The site on this ATP-cone domain-containing protein from Culicoidibacter larvae posed a problem of mixed chemistry. Its helices exposed hydrophobic groups (Ile23, Val26, Trp34, Tyr42) among charged ones (Asp21, Lys31, Glu39, Glu43), so a nanobody had to cover greasy surface while accommodating polar neighbours. Nothing here was made or assayed; all structures and binding effects were computed.

Target: MSLTVYYHEVIKRDGLRERFDVIKIVNAIQKAAWATGTELDYEVVQQKITAPIERAVTERAMQVEEIQDMVEVALMQEYPKVAKAYILYRDTRNRERAKREAAREQNR

Starting nanobody: QVQLQESGGGLVQAGGSLRLSCAASGSNIRLSIVTWYRQAPGKQREWVATMIGPKYTRYASSVEGRFTLSRDNAKNTVYLQMNSLKPEDTAVYYCNLEKGSNEYWGQGTQVTVSS

The two are predicted to dock like this:
Amino acid sequence: MSLTVYYHEVIKRDGLRERFDVIKIVNAIQKAAWATGTELDYEVVQQKITAPIERAVTERAMQVEEIQDMVEVALMQEYPKVAKAYILYRDTRNRERAKREAAREQNR
Amino acid sequence: QVQLQESGGGLVQAGGSLRLSCAASGSNIRLSIVTWYRQAPGKQREWVATMIGPKYTRYASSVEGRFTLSRDNAKNTVYLQMNSLKPEDTAVYYCNLEKGSNEYWGQGTQVTVSS
């Protein structure tokens, strides 16, 4: 176990940096698990999903999309139905963001 | 019917401790997301801490190191242990529970920290 406090950064789509927050990932996984009626084993979630991502962010700042891709790969290996729900949710959020951006440009 | 009841608030001197409880009925907290918020008079509601399952907790920077979340699944209750209390912690504390597509709120418990 490391005694060092880690400061991790995520590079958002707008280029801004913020501190990595693993609870946001777990929140999204939990919501996907609810959508599939799946009960998560949090030891598996920690060991197979969140710990590898936490290690990766100590090495360099990562793009949000890179972190999301890692979550999807790990979920597919451990919880395939949850992974499907997670991917569909991410796709829905991406489409909604694109529509809002288009609407703003048309408000001229 | 999910209901949340906060308790454990009160008047305490600065430096003291309180333990808040959020007891749920009608739903199992084991697989829920439980969040504490607080609101002081004339201020916006402020996030305090979140617990997801038994392993994932996060605290607002203003309370980290002083407040600790825990749970008792047999009593269907989440606890917020508040140590080293400051007058700035004075607020009504609210428990929020998310499960599935639903969100539930308690009615709050008053915490008053005197200097």
């Amino acid at each position: 176990m490391s005694l060092t406090v880690y400061y991790h950064e995520v590079i958002k789509r707008d280029g801004l940096r913020e501190r990595f927050d693993v609870i946001k990932i777990v929140n999204a996984i939990q919501k996907a698990a609810w959508a599939t009626g799946t009960e998560l084993d949090y030891e598996v979630v920690q060991q197979k999903i969140t710990a590898p991502i936490e290690r990766a962010v100590t090495e360099r700042a990562m793009q949000v999309e890179e972190i999301q891709d890692m979550v999807e790969v790990a979920l597919m290996q451990e919880y395939p139905k949850v992974a499907k729900a997670y991917i569909l949710y991410r796709d829905t959020r991406n489409r909604e963001r694109a529509k809002r951006e288009a609407a703003r440009e048309q408000n001229r | 019917q999910v209901q949340l009841q906060e308790s454990g608030g009160g008047l305490v001197q600065a430096g003291g401790s309180l333990r808040l409880s959020c007891a749920a009925s009608g739903s199992n907290i084991r697989l829920s997301i439980v969040t504490w918020y607080r609101q002081a008079p004339g201020k916006q509601r402020e996030w305090v801490a979140t617990m997801i399952g038994p392993k994932y907790t996060r605290y607002a920077s203003s309370v980290e190191g002083r407040f600790t979340l825990s749970r008792d699944n047999a009593k269907n209750t989440v606890y917020l242990q508040m140590n080293s209390l400051k007058p700035e912690d004075t607020a009504v504390y609210y428990c929020n529970l998310e499960k599935g597509s639903n969100e539930y709120w308690g009615q709050g418990t008053q915490v008053t920290v005197s200097s």

Numbering runs sequentially along each chain, without an antibody scheme. Mutations always refer to the binder. Each mutant was compared with the parent sequence, the best design so far, and replaced it only if predicted to bind better.

## Mutant 1

I33V+R58L altered Ile33, which rested against target Gln30 and Trp34, and Arg58, which touched target Ile23 and paired with Asp21. Predicted affinity decreased sharply. No reliable pose emerged to explain why, though leucine offered nothing polar to the aspartate.

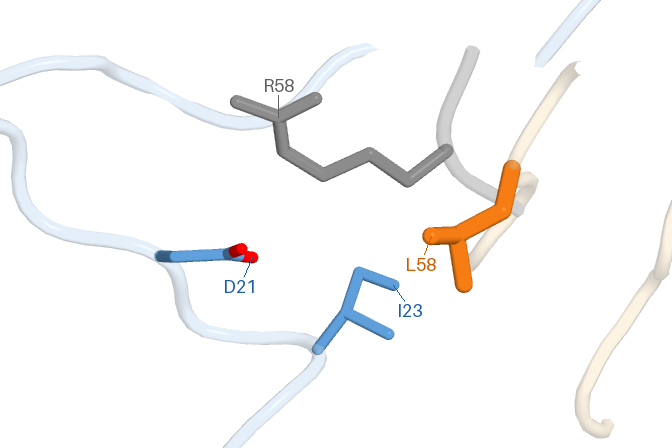
R58L beside target Asp21 and Ile23, with the old side chain gray, the new one orange and target residues blue. The close-ups each come from a single predicted structure, whose polar contacts are dashed; only those that persist from model to model count as bonds in the text.

## Mutant 2

G53S+K55S replaced Gly53, which grazed target Tyr42, and Lys55, which formed a salt bridge with target Glu43 and a hydrogen bond with Gln46. This was a much poorer predicted binder, without a convincing pose. Serine may have been intrusive at 53 or too short at 55.

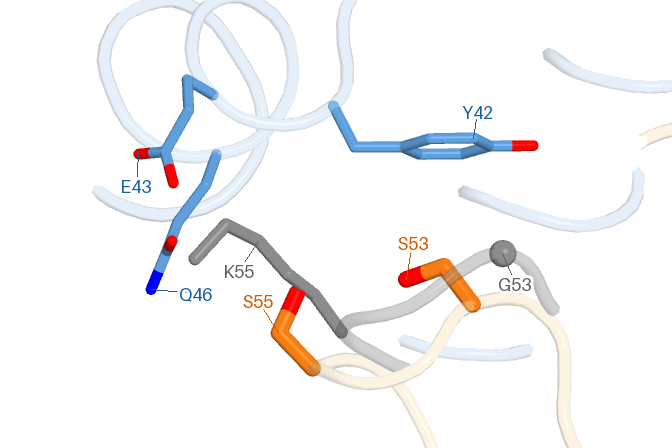
G53S+K55S laid onto the parent's pose, near target Tyr42, Glu43 and Gln46.

## Mutant 3

G53V+K99W enlarged Gly53 and Lys99, which only brushed target Tyr42 and Trp34, respectively. Predicted affinity decreased. Val53 met target Tyr42, Glu43 and Gln46, and Trp99 hydrogen-bonded to Glu39, but the pose shifted. Binder Ile33 left target Gln30 and Trp34, a loss that probably outweighed the gains.

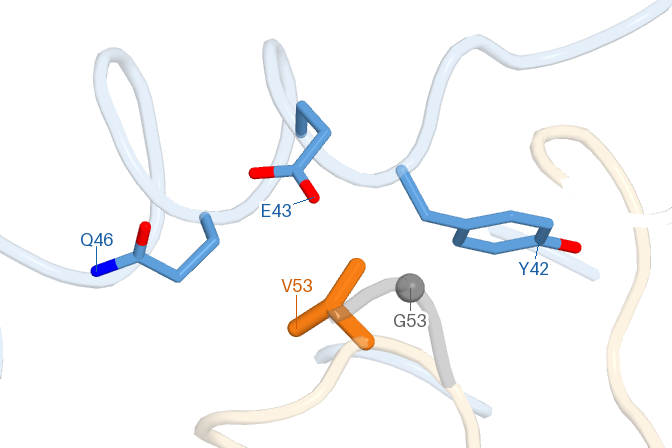
G53V near target Tyr42, Glu43 and Gln46, with the parent laid onto the new pose.

## Mutant 4

K55Q+K99F removed two lysines, one bound to target Glu43 and Gln46, the other skimming Trp34. The mutant was a better predicted binder and became the parent sequence. Gln55 lay against target Tyr42 and hydrogen-bonded to its backbone, while Phe99 leaned on Trp34. Either could have helped, and the Glu43 salt bridge appeared dispensable.

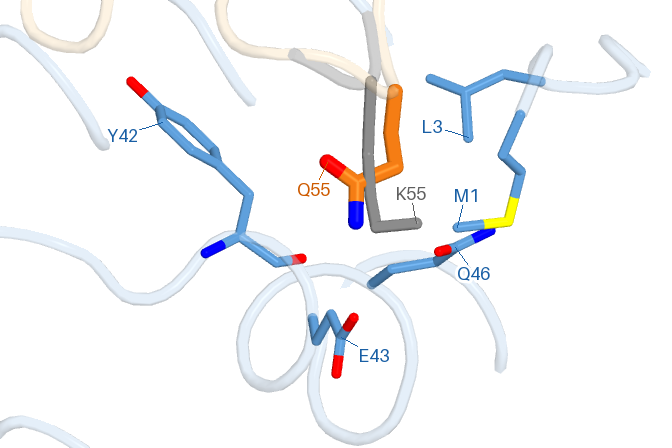
K55Q near target Tyr42, Glu43 and Gln46.

## Mutant 5

L31I+G53F changed Leu31, which touched target Glu39 and made a backbone hydrogen bond to Trp34, and Gly53, at the edge of target Tyr42. A poorer predicted binder resulted. Ile31 kept both interactions, and Phe53 reached target Val26, Leu40 and Tyr42. Binder Ile52 and Tyr56 lost Tyr42, suggesting that the new ring crowded them out.

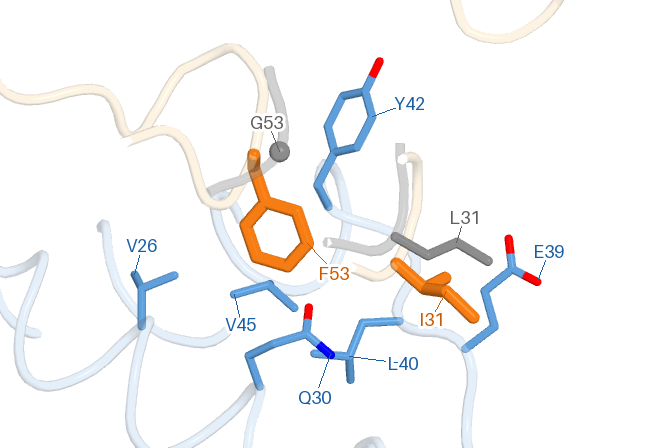
L31I+G53F among target Val26, Glu39, Leu40 and Tyr42.

## Mutant 6

L31I+T50S swapped Leu31, next to target Trp34 and Glu39, and shortened binder Thr50, which contacted target Ile23. Predicted affinity decreased. Ile31 preserved leucine's contacts, but Ser50 scarcely reached Ile23. The missing methyl group plausibly mattered, although branching at 31 could also have contributed.

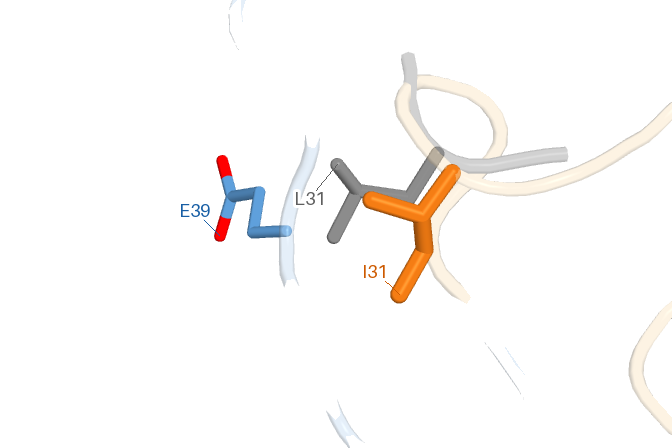
L31I beside target Glu39.

## Mutant 7

L31F+F99M exchanged two residues bordering target Trp34: Leu31, bonded to it through the backbone, and Phe99, resting against it. The mutant was a poorer predicted binder. Met99 retained its contact, but Phe31's backbone bond switched to target Gln30. Binder Ile33 lost Trp34 and Tyr56 lost target Thr50, perhaps because the larger ring disturbed the fit.

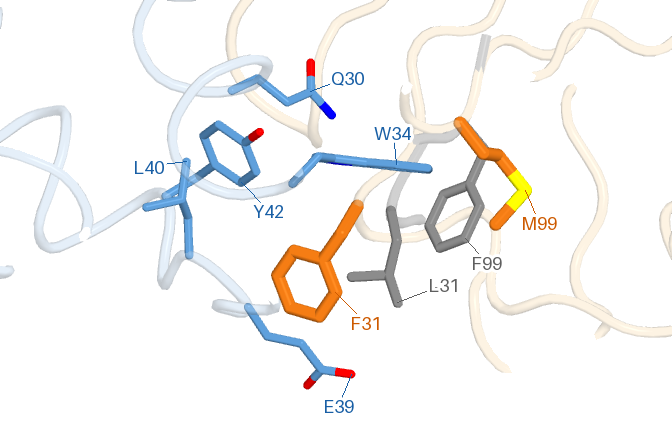
L31F+F99M near target Gln30, Trp34 and Glu39.

## Mutant 8

I52V+Y56R+R58S altered three CDR2 residues. Ile52 covered target Ile23, Val26, Asn27 and Tyr42, and Arg58 paired with Asp21. Tyr56 lay among target Val22, Ile23, Val26, Tyr42 and Val45, hydrogen-bonding to Thr50 and the Gln46 backbone. Predicted affinity decreased steeply, and no dependable pose was found. Arginine probably suited the tyrosine's greasy surroundings badly.

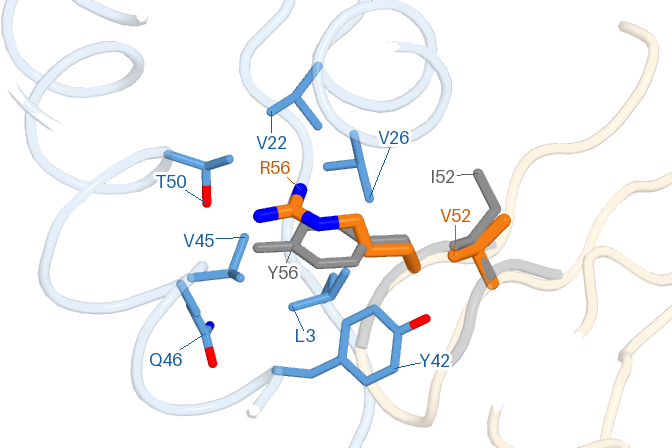
I52V+Y56R laid onto the parent's pose, near target Val22, Val26, Tyr42 and Val45.

## Mutant 9

G53A+Y56L+G100Q replaced that embedded Tyr56 and two glycines, lightly touching target Tyr42 and Trp34, respectively. This was a far poorer predicted binder. In a shifted pose, Ala53 met target Glu43 and Gln46, and Gln100 hydrogen-bonded to Glu39. Leu56 touched only target Gln46, suggesting that hydrophobicity could not replace tyrosine's reach and hydrogen bonding.

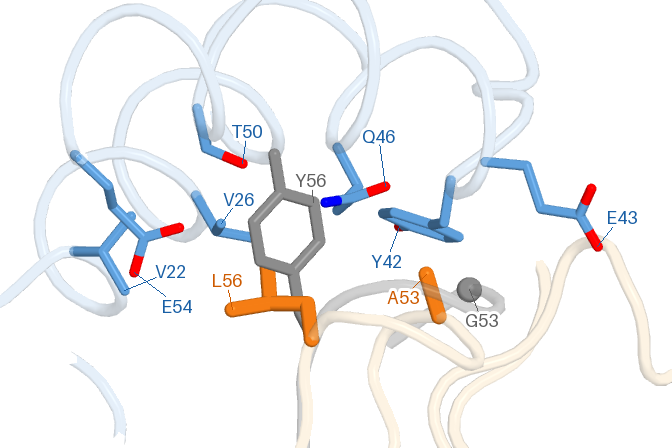
G53A+Y56L near target Tyr42, Glu43, Gln46 and Thr50, with the parent laid onto the new pose.

## Mutant 10

I52V+Y56D changed the two residues that shared target Ile23, Val26 and Tyr42. Predicted affinity decreased greatly, leaving no trustworthy pose. Burying a carboxylate there was probably costly, although the shorter Val52 may have added to the loss.

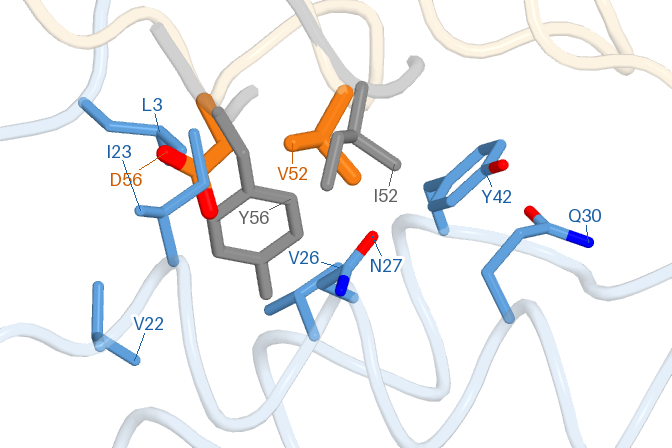
I52V+Y56D laid onto the parent's pose, near target Ile23, Val26 and Tyr42.

## Mutant 11

L31Q+Q55I replaced Leu31, beside target Trp34 and Glu39, and Gln55, bonded to the target's Tyr42 backbone. Predicted affinity increased, making this the parent sequence. Gln31 kept leucine's interactions and added a hydrogen bond to the target's Leu40 backbone, while Ile55 settled against Gln46. These gains apparently outweighed losses that included binder Arg30's salt bridge to target Glu39 and Phe99's packing against Trp34.

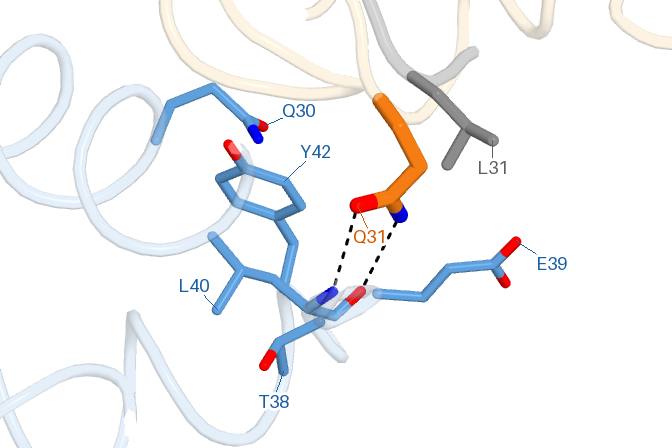
L31Q near target Glu39, Leu40 and Tyr42.

## Mutant 12

R58S+F99K+S101D changed Arg58, paired with target Asp21; Phe99, now only grazing Trp34; and Ser101, which had no steady partner. It was a better predicted binder, and all three mutations were carried forward. Ser58 hydrogen-bonded to target Asp21 and still touched Ile23, while Lys99 and Asp101 stayed peripheral. Binder Gln31 and Ile55 gained target Tyr42, and Tyr56 regained Ile23, so the smaller serine may have allowed closer seating.

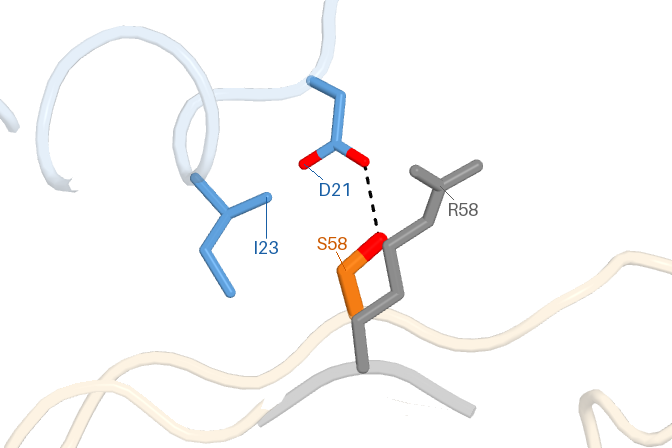
R58S beside target Asp21 and Ile23.

## Mutant 13

S32I+I33T+G100L altered Ile33, against target Gln30 and Trp34, along with Ser32 and Gly100, both on the fringe of Trp34. Predicted affinity decreased markedly. Leu100 engaged target Trp34, but Ile32 and Thr33 merely brushed it. Losing hydrophobic packing at 33 was a likely cause.

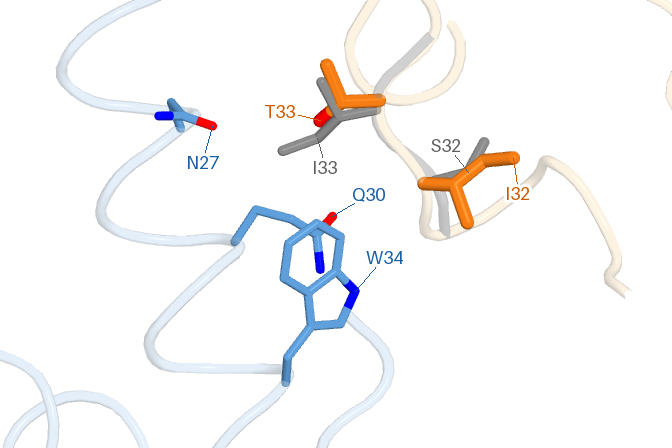
S32I+I33T near target Asn27, Gln30 and Trp34.

## Mutant 14

I33A+P54Y replaced Ile33, which spanned target Gln30 and Trp34, and Pro54, which sat against target Tyr42. The result was a much poorer predicted binder. Neither new residue made firm contact, and binder Gln31 lost its backbone bond to target Trp34. Alanine was probably too small, and removing proline may have loosened CDR2.

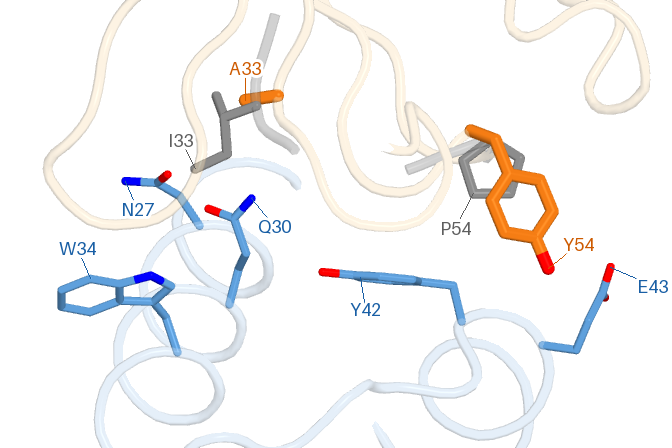
I33A+P54Y near target Gln30, Trp34, Tyr42 and Glu43.

## Mutant 15

K99L+G100Y changed two CDR3 residues that only skimmed target Trp34. Predicted affinity was essentially unchanged, so the parent sequence stayed. Both new side chains lay against the indole, suggesting that extra contact at this edge was worth little.

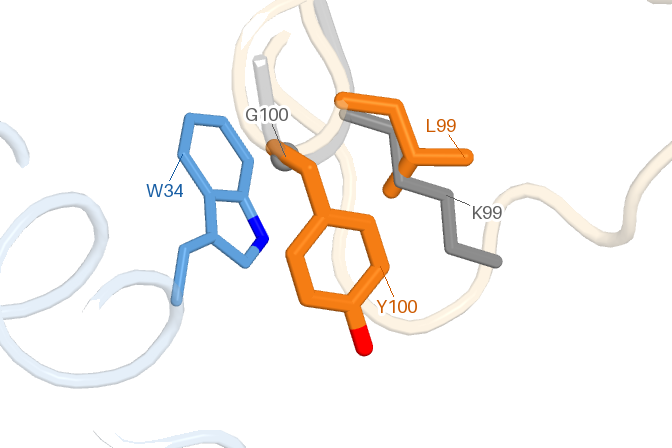
K99L+G100Y beside target Trp34.

## Mutant 16

I33V+G100R trimmed Ile33, against target Gln30 and Trp34, and enlarged Gly100, at Trp34's margin. This was a comparable predicted binder and was not adopted. Val33 held target Trp34, now joined by binder Lys99 and Arg100, but Val33 and Ile52 lost target Gln30. Valine thus seemed tolerable here, possibly through compensation.

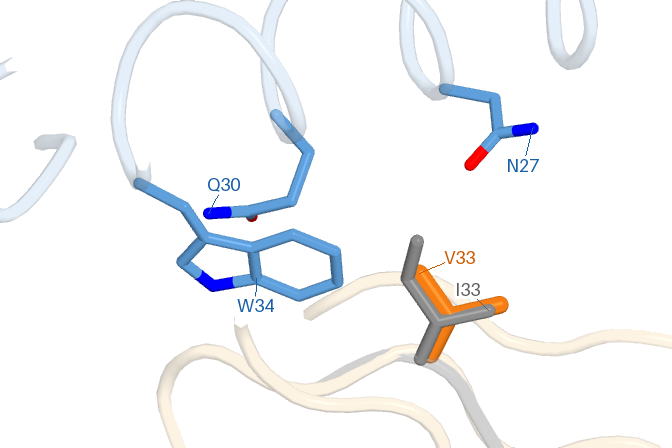
I33V near target Asn27, Gln30 and Trp34.

## The resulting design

Mutant 12 was the best overall. It carried L31Q+K55I+R58S+S101D relative to the start and was a far better predicted binder, with a confidently modelled interface.

Final nanobody: QVQLQESGGGLVQAGGSLRLSCAASGSNIRQSIVTWYRQAPGKQREWVATMIGPIYTSYASSVEGRFTLSRDNAKNTVYLQMNSLKPEDTAVYYCNLEKGDNEYWGQGTQVTVSS

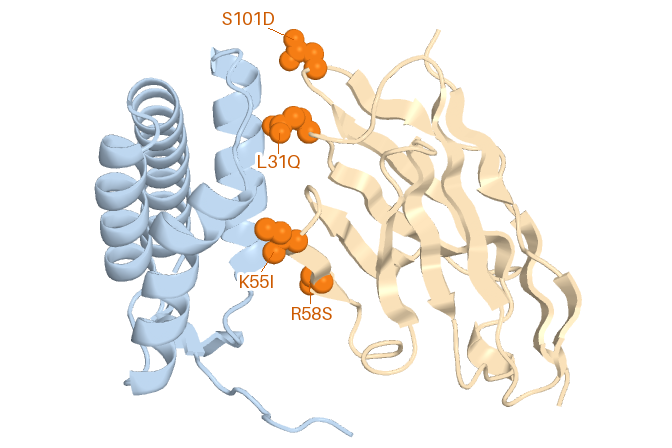
The final complex, with the target pale blue, the binder pale orange and side chains differing from the start as orange spheres.

The predictions favored a hydrophobic CDR2 core, with binder Ile52 and Tyr56 covering target Ile23 and Val26, and the tyrosine also hydrogen-bonding to target Thr50 and the Gln46 backbone. Around it, they favored binder Thr50 against target Ile23, Gly53 left small, and Pro54 and Ile55 against target Tyr42. Position 33 called for a branched hydrophobic side chain facing target Trp34.

At the rim, the favored design used neutral hydrogen bonders, Gln31 toward the target's Leu40 backbone and Ser58 toward Asp21, while keeping binder Glu98 paired with target Lys31. Since mutations came in groups, these individual preferences remained inferences. The predictions argued against replacing Tyr56, especially with a charge, enlarging Gly53, or putting a small or polar residue at 33, and offered little reward for more bulk at 99 and 100.